Researcher: The target is a PEP-CTERM sorting domain-containing protein from Aquincola, possibly just one domain of it: MSACNLRSIVAAAALVAASAAGAADFTVSAKDNCACDNATGAATVSLLAGQSFSVSVNPSQLWAAGDELRWSNADGLVGDRYATLNDGSGQPVGTQIGMSFGNLTQGSLAAPYGALVGQIGGGDFFLVGTSYTGQAASAGLLKLYYWDAGSADNIGSITASVNVSAVPEPGTYALMAGGLALVGFLARRRRA

The starting minibinder is: MSDEEMERKARIMLTRLAKRLRRRHPGMSDDEIEEKLYRQFMKGPPHLGDDWFNRFIRRLRAQ

Modelled complex:
């Protein structure tokens, strides 16, 4: 005989916990997912309004806005960068491969060229970088972009790990449903 | 960033790209190199305009 009662209780708690989606990896291409040239961003996860989520990218993963001096990680072109072994740049170790180039402004966001940027649904762009934690301002699909004004000579891709937290107040929904059921049960027990 | 700093960064970036293209692709024509430089220049950063780029190319050719 199976332990149905224990699994039923765990299943109710696991149902609440199962609304807490886990982490998933998504490739974002500097060329194909540029916030430019009518490209659409890399689709990731759908979010509910108010839902907490995080995005992380290995800070050693590099991509580029062009062949020379435009290599950066997902934080973008924010300072001098020198080549390291097997970094994807194809340059000898110690060669300068990046430098700062200031901000690009599109919509309401001013952010470094080459940064990882997000958008939820048709909402405002926001800076992600190598590490981001926040809440969805509105429901929608989270898309990730390479922040640049043109895509033609963009190089490389990064892997973004997207982690979505539990649906806000899953215990609240259970308590509300249980409370309504209890009220309805007590009302039906009344003798007329 | 000042206009002078932007011009300096543009000269550094474009000069290094030209040298790398010639080293990596010795058969590439001057016209093809200039097209690749212009493409990088037009997308930015930095954004300086076509007159600046044409002066840069003339100076580069004179060397």
């Amino acid at each position: 005989m199976s332990a149905c009662n224990l699994r039923s209780i765990v299943a109710a708690a696991a149902l609440v916990a199962a609304s807490a989606a886990g982490a998933a990896d998504f490739t974002v291409s500097a060329k194909d997912n540029c916030a430019c040239d009518n490209a659409t961003g890399a689709a990731t996860v759908s979010l509910l309004a108010g839902q907490s989520f995080s995005v992380s990218v290995n800070p050693s993963q590099l991509w580029a806005a062009g062949d020379e001096l435009r290599w950066s990680n997902a934080d973008g072109l924010v300072g001098d960068r020198y080549a390291t072994l097997n970094d994807g740049s194809g340059q000898p170790v110690g060669t300068q491969i990046g430098m700062s180039f200031g901000n690009l402004t599109q919509g309401s966001l001013a952010a470094p060229y080459g940064a990882l940027v997000g958008q939820i649904g048709g909402g405002d762009f926001f800076l992600v970088g190598t590490s981001y934690t926040g809440q969805a301002a509105s429901a929608g699909l989270l898309k990730l972009y390479y922040w640049d004004a043109g895509s033609a000579d963009n190089i490389g891709s990064i892997t973004a790990s997207v982690n979505v937290s539990a649906v806000p107040e899953p215990g609240t929904y259970a308590l509300m449903a249980g409370g309504l059921a209890l009220v309805g049960f007590l009302a039906r027990r009344r003798r007329a | 960033m000042s206009d002078e700093e932007m011009e300096r960064k543009a000269r550094i970036m474009l000069t290094r790209l030209a040298k790398r293209l010639r080293r990596r692709h010795p058969g590439m024509s001057d016209d093809e190199i200039e097209e690749k430089l212009y493409r990088q220049f037009m997308k930015g950063p930095p954004h300086l305009g076509d007159d600046w780029f044409n002066r840069f190319i003339r100076r580069l050719r004179a060397q």

Modeller: Every structure and outcome here is a prediction, with no affinity measurements behind it.

Researcher: With the starting design as the reference, what does p.Ile12Glu in helix 1 do?

Modeller: It is predicted to diminish binding. Ile12 only grazes the target's Leu69, and the mutant has no reliable placement. A carboxylate may be unwelcome beside that hydrophobic side chain.

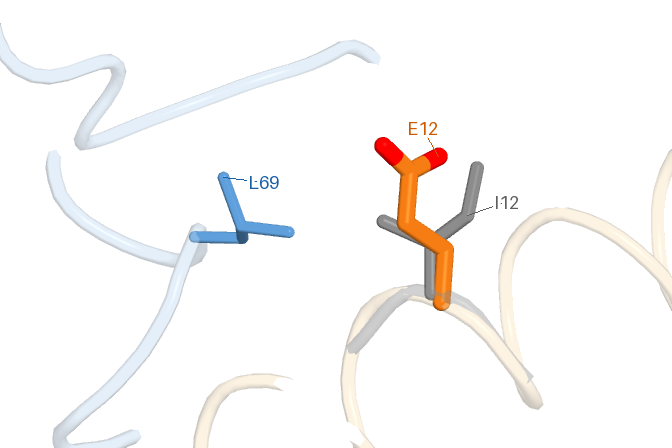
p.Ile12Glu is overlaid on the reference pose by target Leu69, with the old side chain gray, the new one orange and target residues blue. These views use one predicted model apiece and draw its polar contacts as dashes; the description keeps to bonds found in a majority of the models.

Researcher: And p.Pro45Leu, in the loop after helix 2?

Modeller: This mutant is expected to be a weaker binder. Pro45 rests against the target's Phe101 and Tyr113, whereas leucine leaves the binding mode uncertain. Both are nonpolar, so proline's rigid ring may be what matters.

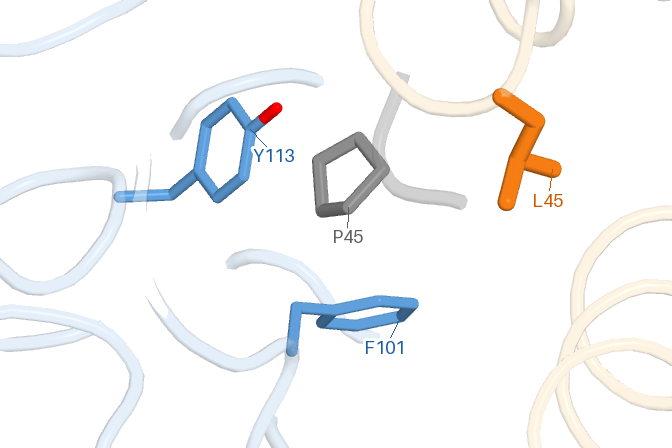
p.Pro45Leu is overlaid on the reference pose, with target Phe101 and Tyr113.

Researcher: What about its neighbour, p.Gly44Leu?

Modeller: The modelled interface improves greatly, making this the reference. Gly44 merely brushes target Arg70, while Leu44 lies against target Phe101, which binder Pro45 and Pro46 relinquish. Binder Lys43 gains a backbone hydrogen bond to target Tyr113 and contact with Asp148, and binder Gln40 settles against target Arg70. Leucine probably covers the aromatic ring better and reseats the loop.

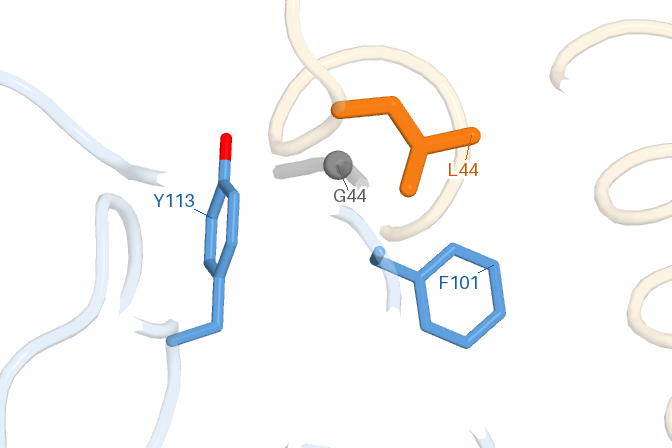
p.Gly44Leu is shown with target Phe101 and Tyr113.

Researcher: How do p.Lys9Gly and p.Arg16Ile in helix 1 fare with p.Gln40Gly in helix 2?

Modeller: The mutant is predicted to bind far more weakly. In the reference, Lys9 touches target Met99 and hydrogen-bonds to the Ser100 backbone. Arg16 forms a salt bridge with target Glu68 and a hydrogen bond to the Gln96 backbone, and Gln40 hydrogen-bonds to target Arg70 and Asp153. None of the new side chains can make those bonds, and no dependable pose emerges, but the blame cannot be divided.

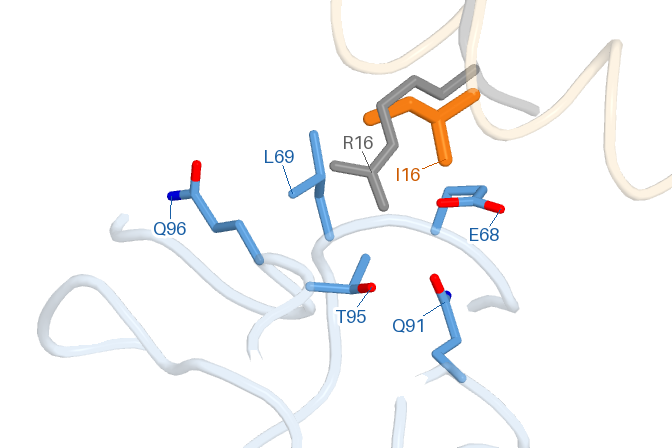
p.Arg16Ile is overlaid on the reference pose, with target residues including Glu68, Leu69 and Gln96.

Researcher: What happens with p.Lys9Arg alone?

Modeller: It is predicted to boost binding and is carried forward. Arg9 keeps lysine's contacts and also reaches target Phe101, plausibly because its longer side chain and flat guanidinium suit an aromatic surface. Binder Gln40 gains a hydrogen bond to the target's Ala65 backbone, although it and binder Met13 stop packing against target Arg70.

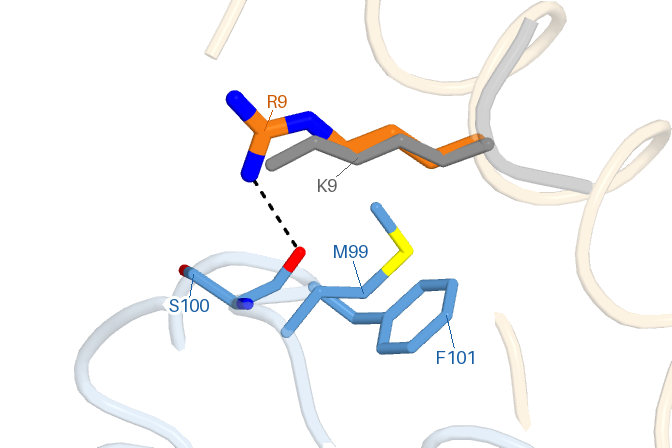
p.Lys9Arg is shown with target Met99, Ser100 and Phe101.

Researcher: What about p.Met6Lys, p.Met13Leu and p.Arg20Trp together, all in helix 1?

Modeller: The modelled interface deteriorates sharply, with no trustworthy pose. Both methionines normally contact target Phe101, Met13 also meets Leu69, and Arg20 pairs with target Glu68. Adding charge beside a hydrophobic patch, reshaping the packing or losing the salt bridge could each contribute.

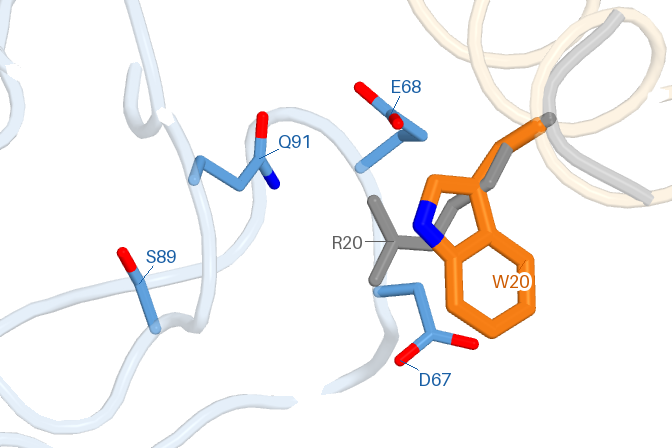
p.Arg20Trp is overlaid on the reference pose, with target Asp67, Glu68, Ser89 and Gln91.

Researcher: And p.Ala62Arg, in helix 3?

Modeller: Predicted binding is essentially unchanged, so the reference stays. Neither side chain makes lasting contact with the target.

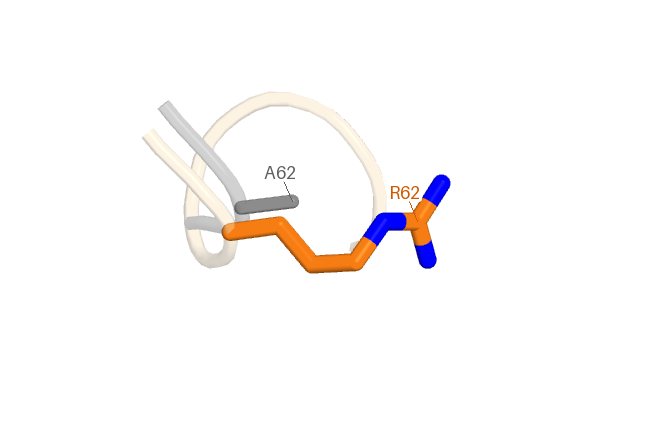
p.Ala62Arg is shown, with no target residue close enough to draw.

Researcher: What does p.Arg16Ser do in helix 1?

Modeller: It is predicted to diminish binding. Serine still touches and hydrogen-bonds to target Glu68, but arginine's salt bridge, Leu69 contact and bond to the Gln96 backbone disappear. Binder Arg20 also loses contact with target Asp67. This site seems to need both reach and positive charge.

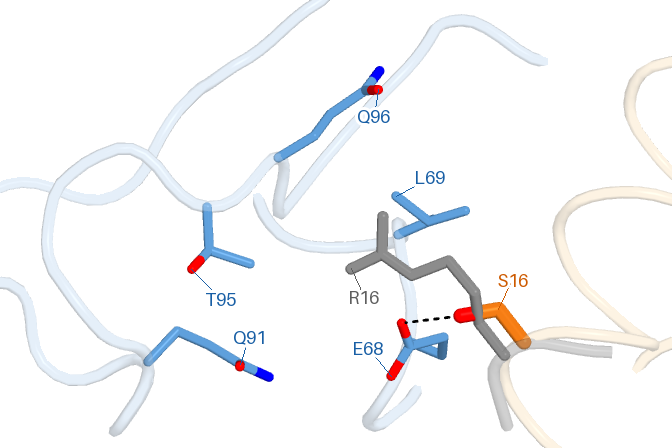
p.Arg16Ser is shown with target residues including Glu68, Leu69 and Gln96.

Researcher: And p.Met6Asn, earlier in that helix?

Modeller: Expect a much weaker binder. Met6 lies against target Phe101, and with asparagine the complex cannot be placed with confidence. A short polar amide is probably a poor substitute for a flexible, nonpolar chain against that ring.

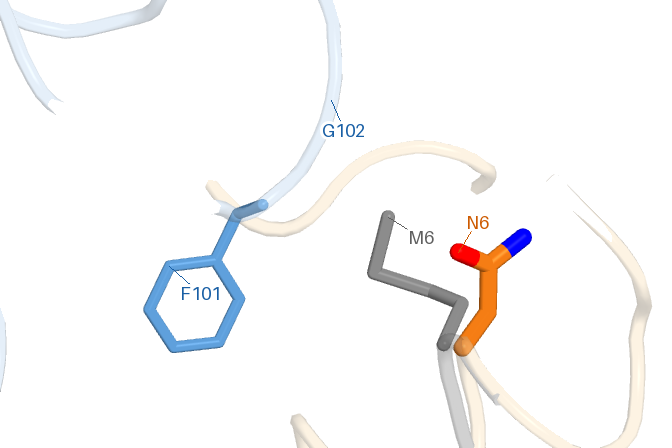
p.Met6Asn is overlaid on the reference pose, with target Phe101 and Gly102.

Researcher: How does the loop replacement p.Leu44Ser fare?

Modeller: It is predicted to bind far more weakly. Leu44 covers target Phe101, while the serine mutant finds no convincing pose. Since glycine also fares much worse than leucine, hydrophobic bulk appears important here.

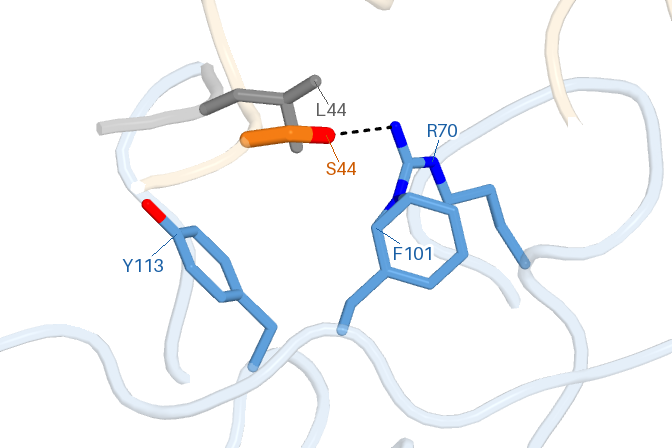
p.Leu44Ser is shown with target Arg70, Phe101 and Tyr113.

Researcher: What about p.Met1Trp, at the N-terminus?

Modeller: The modelled interface deteriorates markedly. Tryptophan retains methionine's contacts with target Ser100 and Phe101 and adds Gly102. Binder Met13 regains target Arg70, while binder Gln40 loses its bond to the target's Ala65 backbone. These shifts do not readily explain so large a drop.

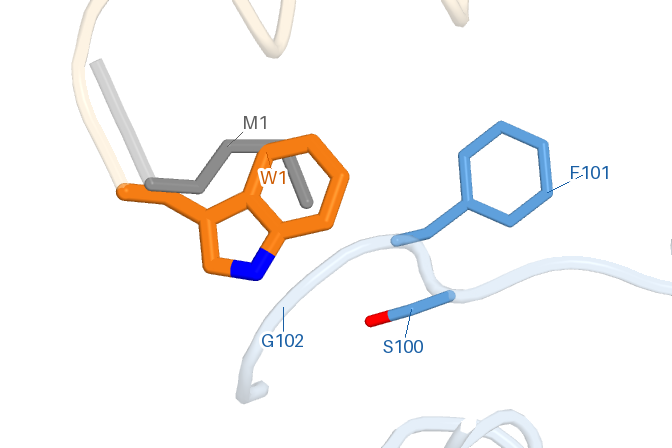
p.Met1Trp is shown with target Ser100, Phe101 and Gly102.

Researcher: And p.Arg9Trp and p.Arg16Tyr in helix 1, with p.Lys43Ile in helix 2?

Modeller: Together they are predicted to diminish binding severely, leaving the pose unresolved. Besides both arginines, the mutant gives up Lys43, which forms a salt bridge with target Asp148 and hydrogen-bonds to Asn154 and the Ala65 and Gly150 backbones. Isoleucine's side chain can do none of that, though no single replacement can be blamed.

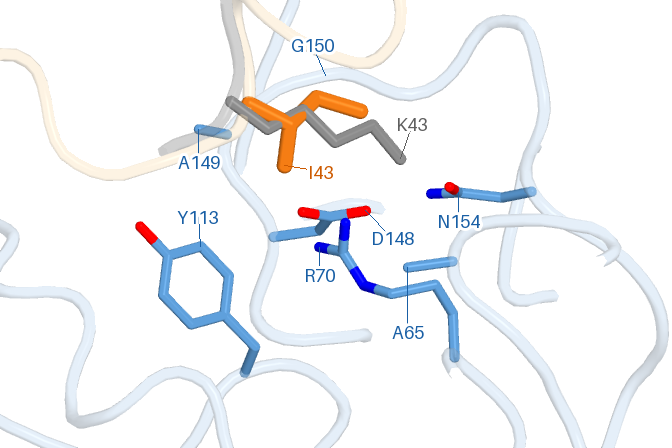
p.Lys43Ile is overlaid on the reference pose, with target residues including Ala65, Asp148, Gly150 and Asn154.

Researcher: What does p.Asn54Asp do in helix 3?

Modeller: The modelled interface is about the same, and the replacement is not kept. Neither residue engages the target consistently, so the added charge seems to matter little.

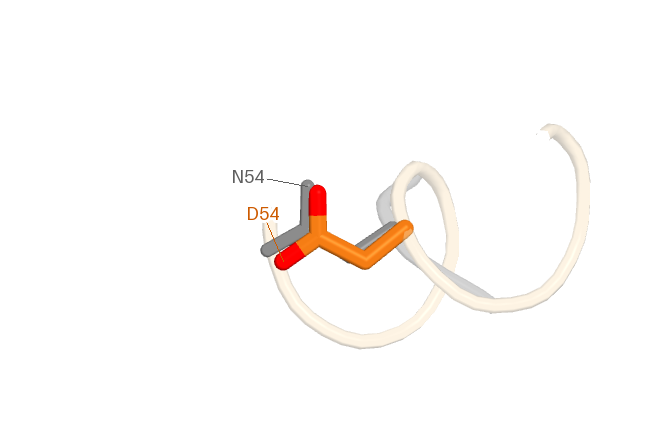
p.Asn54Asp is shown, with no target residue near enough to draw.

Researcher: How about p.Arg24Lys, p.Met42Ser and p.Leu60Trp, one in each helix?

Modeller: This mutant is predicted to bind more tightly and becomes the reference. None of these positions holds a stable target contact, before or after. Elsewhere, binder Ile12 now packs against target Leu69 and binder Arg20 adds a salt bridge to target Asp67, while binder Met1 leaves target Ser100. The benefit may come indirectly from how the helices sit, and cannot be credited to one replacement.

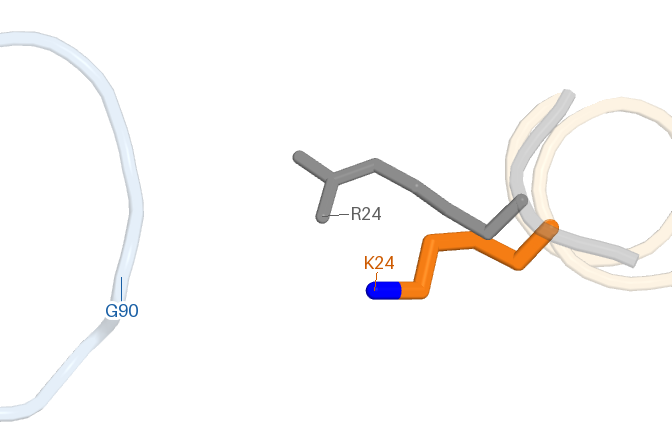
p.Arg24Lys is shown with target Gly90.

Researcher: And p.Arg9Ala and p.Ile12Val in helix 1, with p.Arg39Gln in helix 2?

Modeller: That is expected to be a far weaker binder. Ala9 still touches target Met99 and Phe101 but lacks the bond to the Ser100 backbone, and Val12 keeps target Leu69. Gln39 only skims target Ala152 and Asp153, where arginine packs against the first and forms a salt bridge with the second. Binder Gln40 also loses its bond to target Ala65. The lost polar links may outweigh some new packing by binder Met1 and Met13, but the individual effects are not separated.

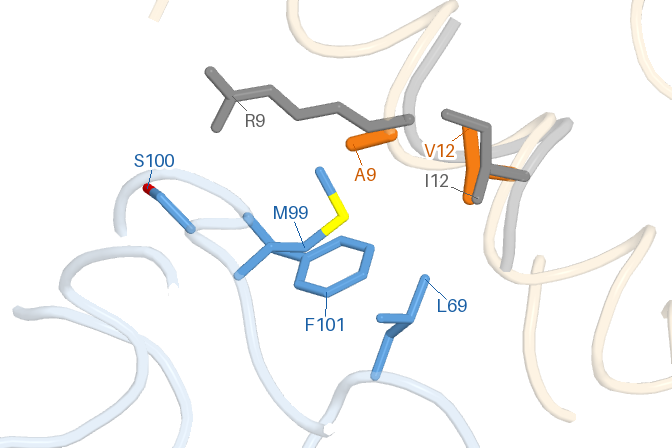
p.Arg9Ala and p.Ile12Val are shown with target Leu69, Met99, Ser100 and Phe101.

Researcher: Which design comes out best overall?

Modeller: The one carrying p.Lys9Arg, p.Arg24Lys, p.Met42Ser, p.Gly44Leu and p.Leu60Trp, which has a confidently modelled interface and is predicted to bind far more tightly than the start: MSDEEMERRARIMLTRLAKRLRRKHPGMSDDEIEEKLYRQFSKLPPHLGDDWFNRFIRRWRAQ

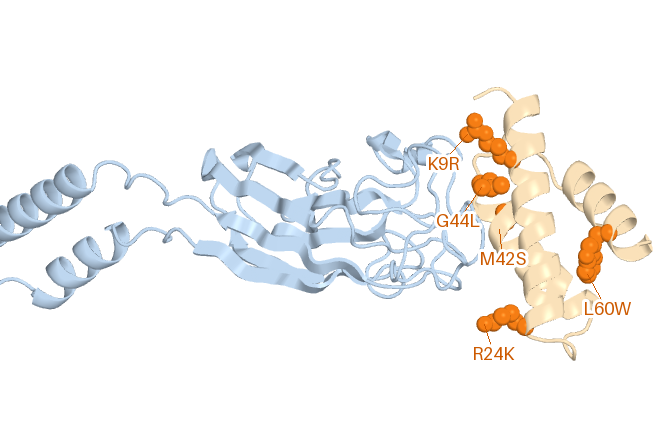
The whole final complex is shown with the target pale blue, the binder pale orange and side chains that differ from the start as orange spheres.

Researcher: What does this target want from a binder?

Modeller: The predictions favor nonpolar cover for the target's hydrophobic loop residues: binder Met6, Met13 and Leu44 around target Phe101, Pro45 against target Tyr113, and Ile12 beside target Leu69. Arginine is preferred at binder position 9, reaching both target Phe101 and the Ser100 backbone.

They also favor long, positive side chains facing the target's acidic residues: binder Arg16 and Arg20 at Glu68 and Asp67, binder Arg39 at Asp153, and binder Lys43 at Asp148, with binder Gln40 adding hydrogen bonds. Of these, only Arg16 is tested alone.

They disfavor small polar residues at binder positions 6, 16 and 44, glutamate at 12, leucine at 45 and tryptophan at 1, despite its extra contact.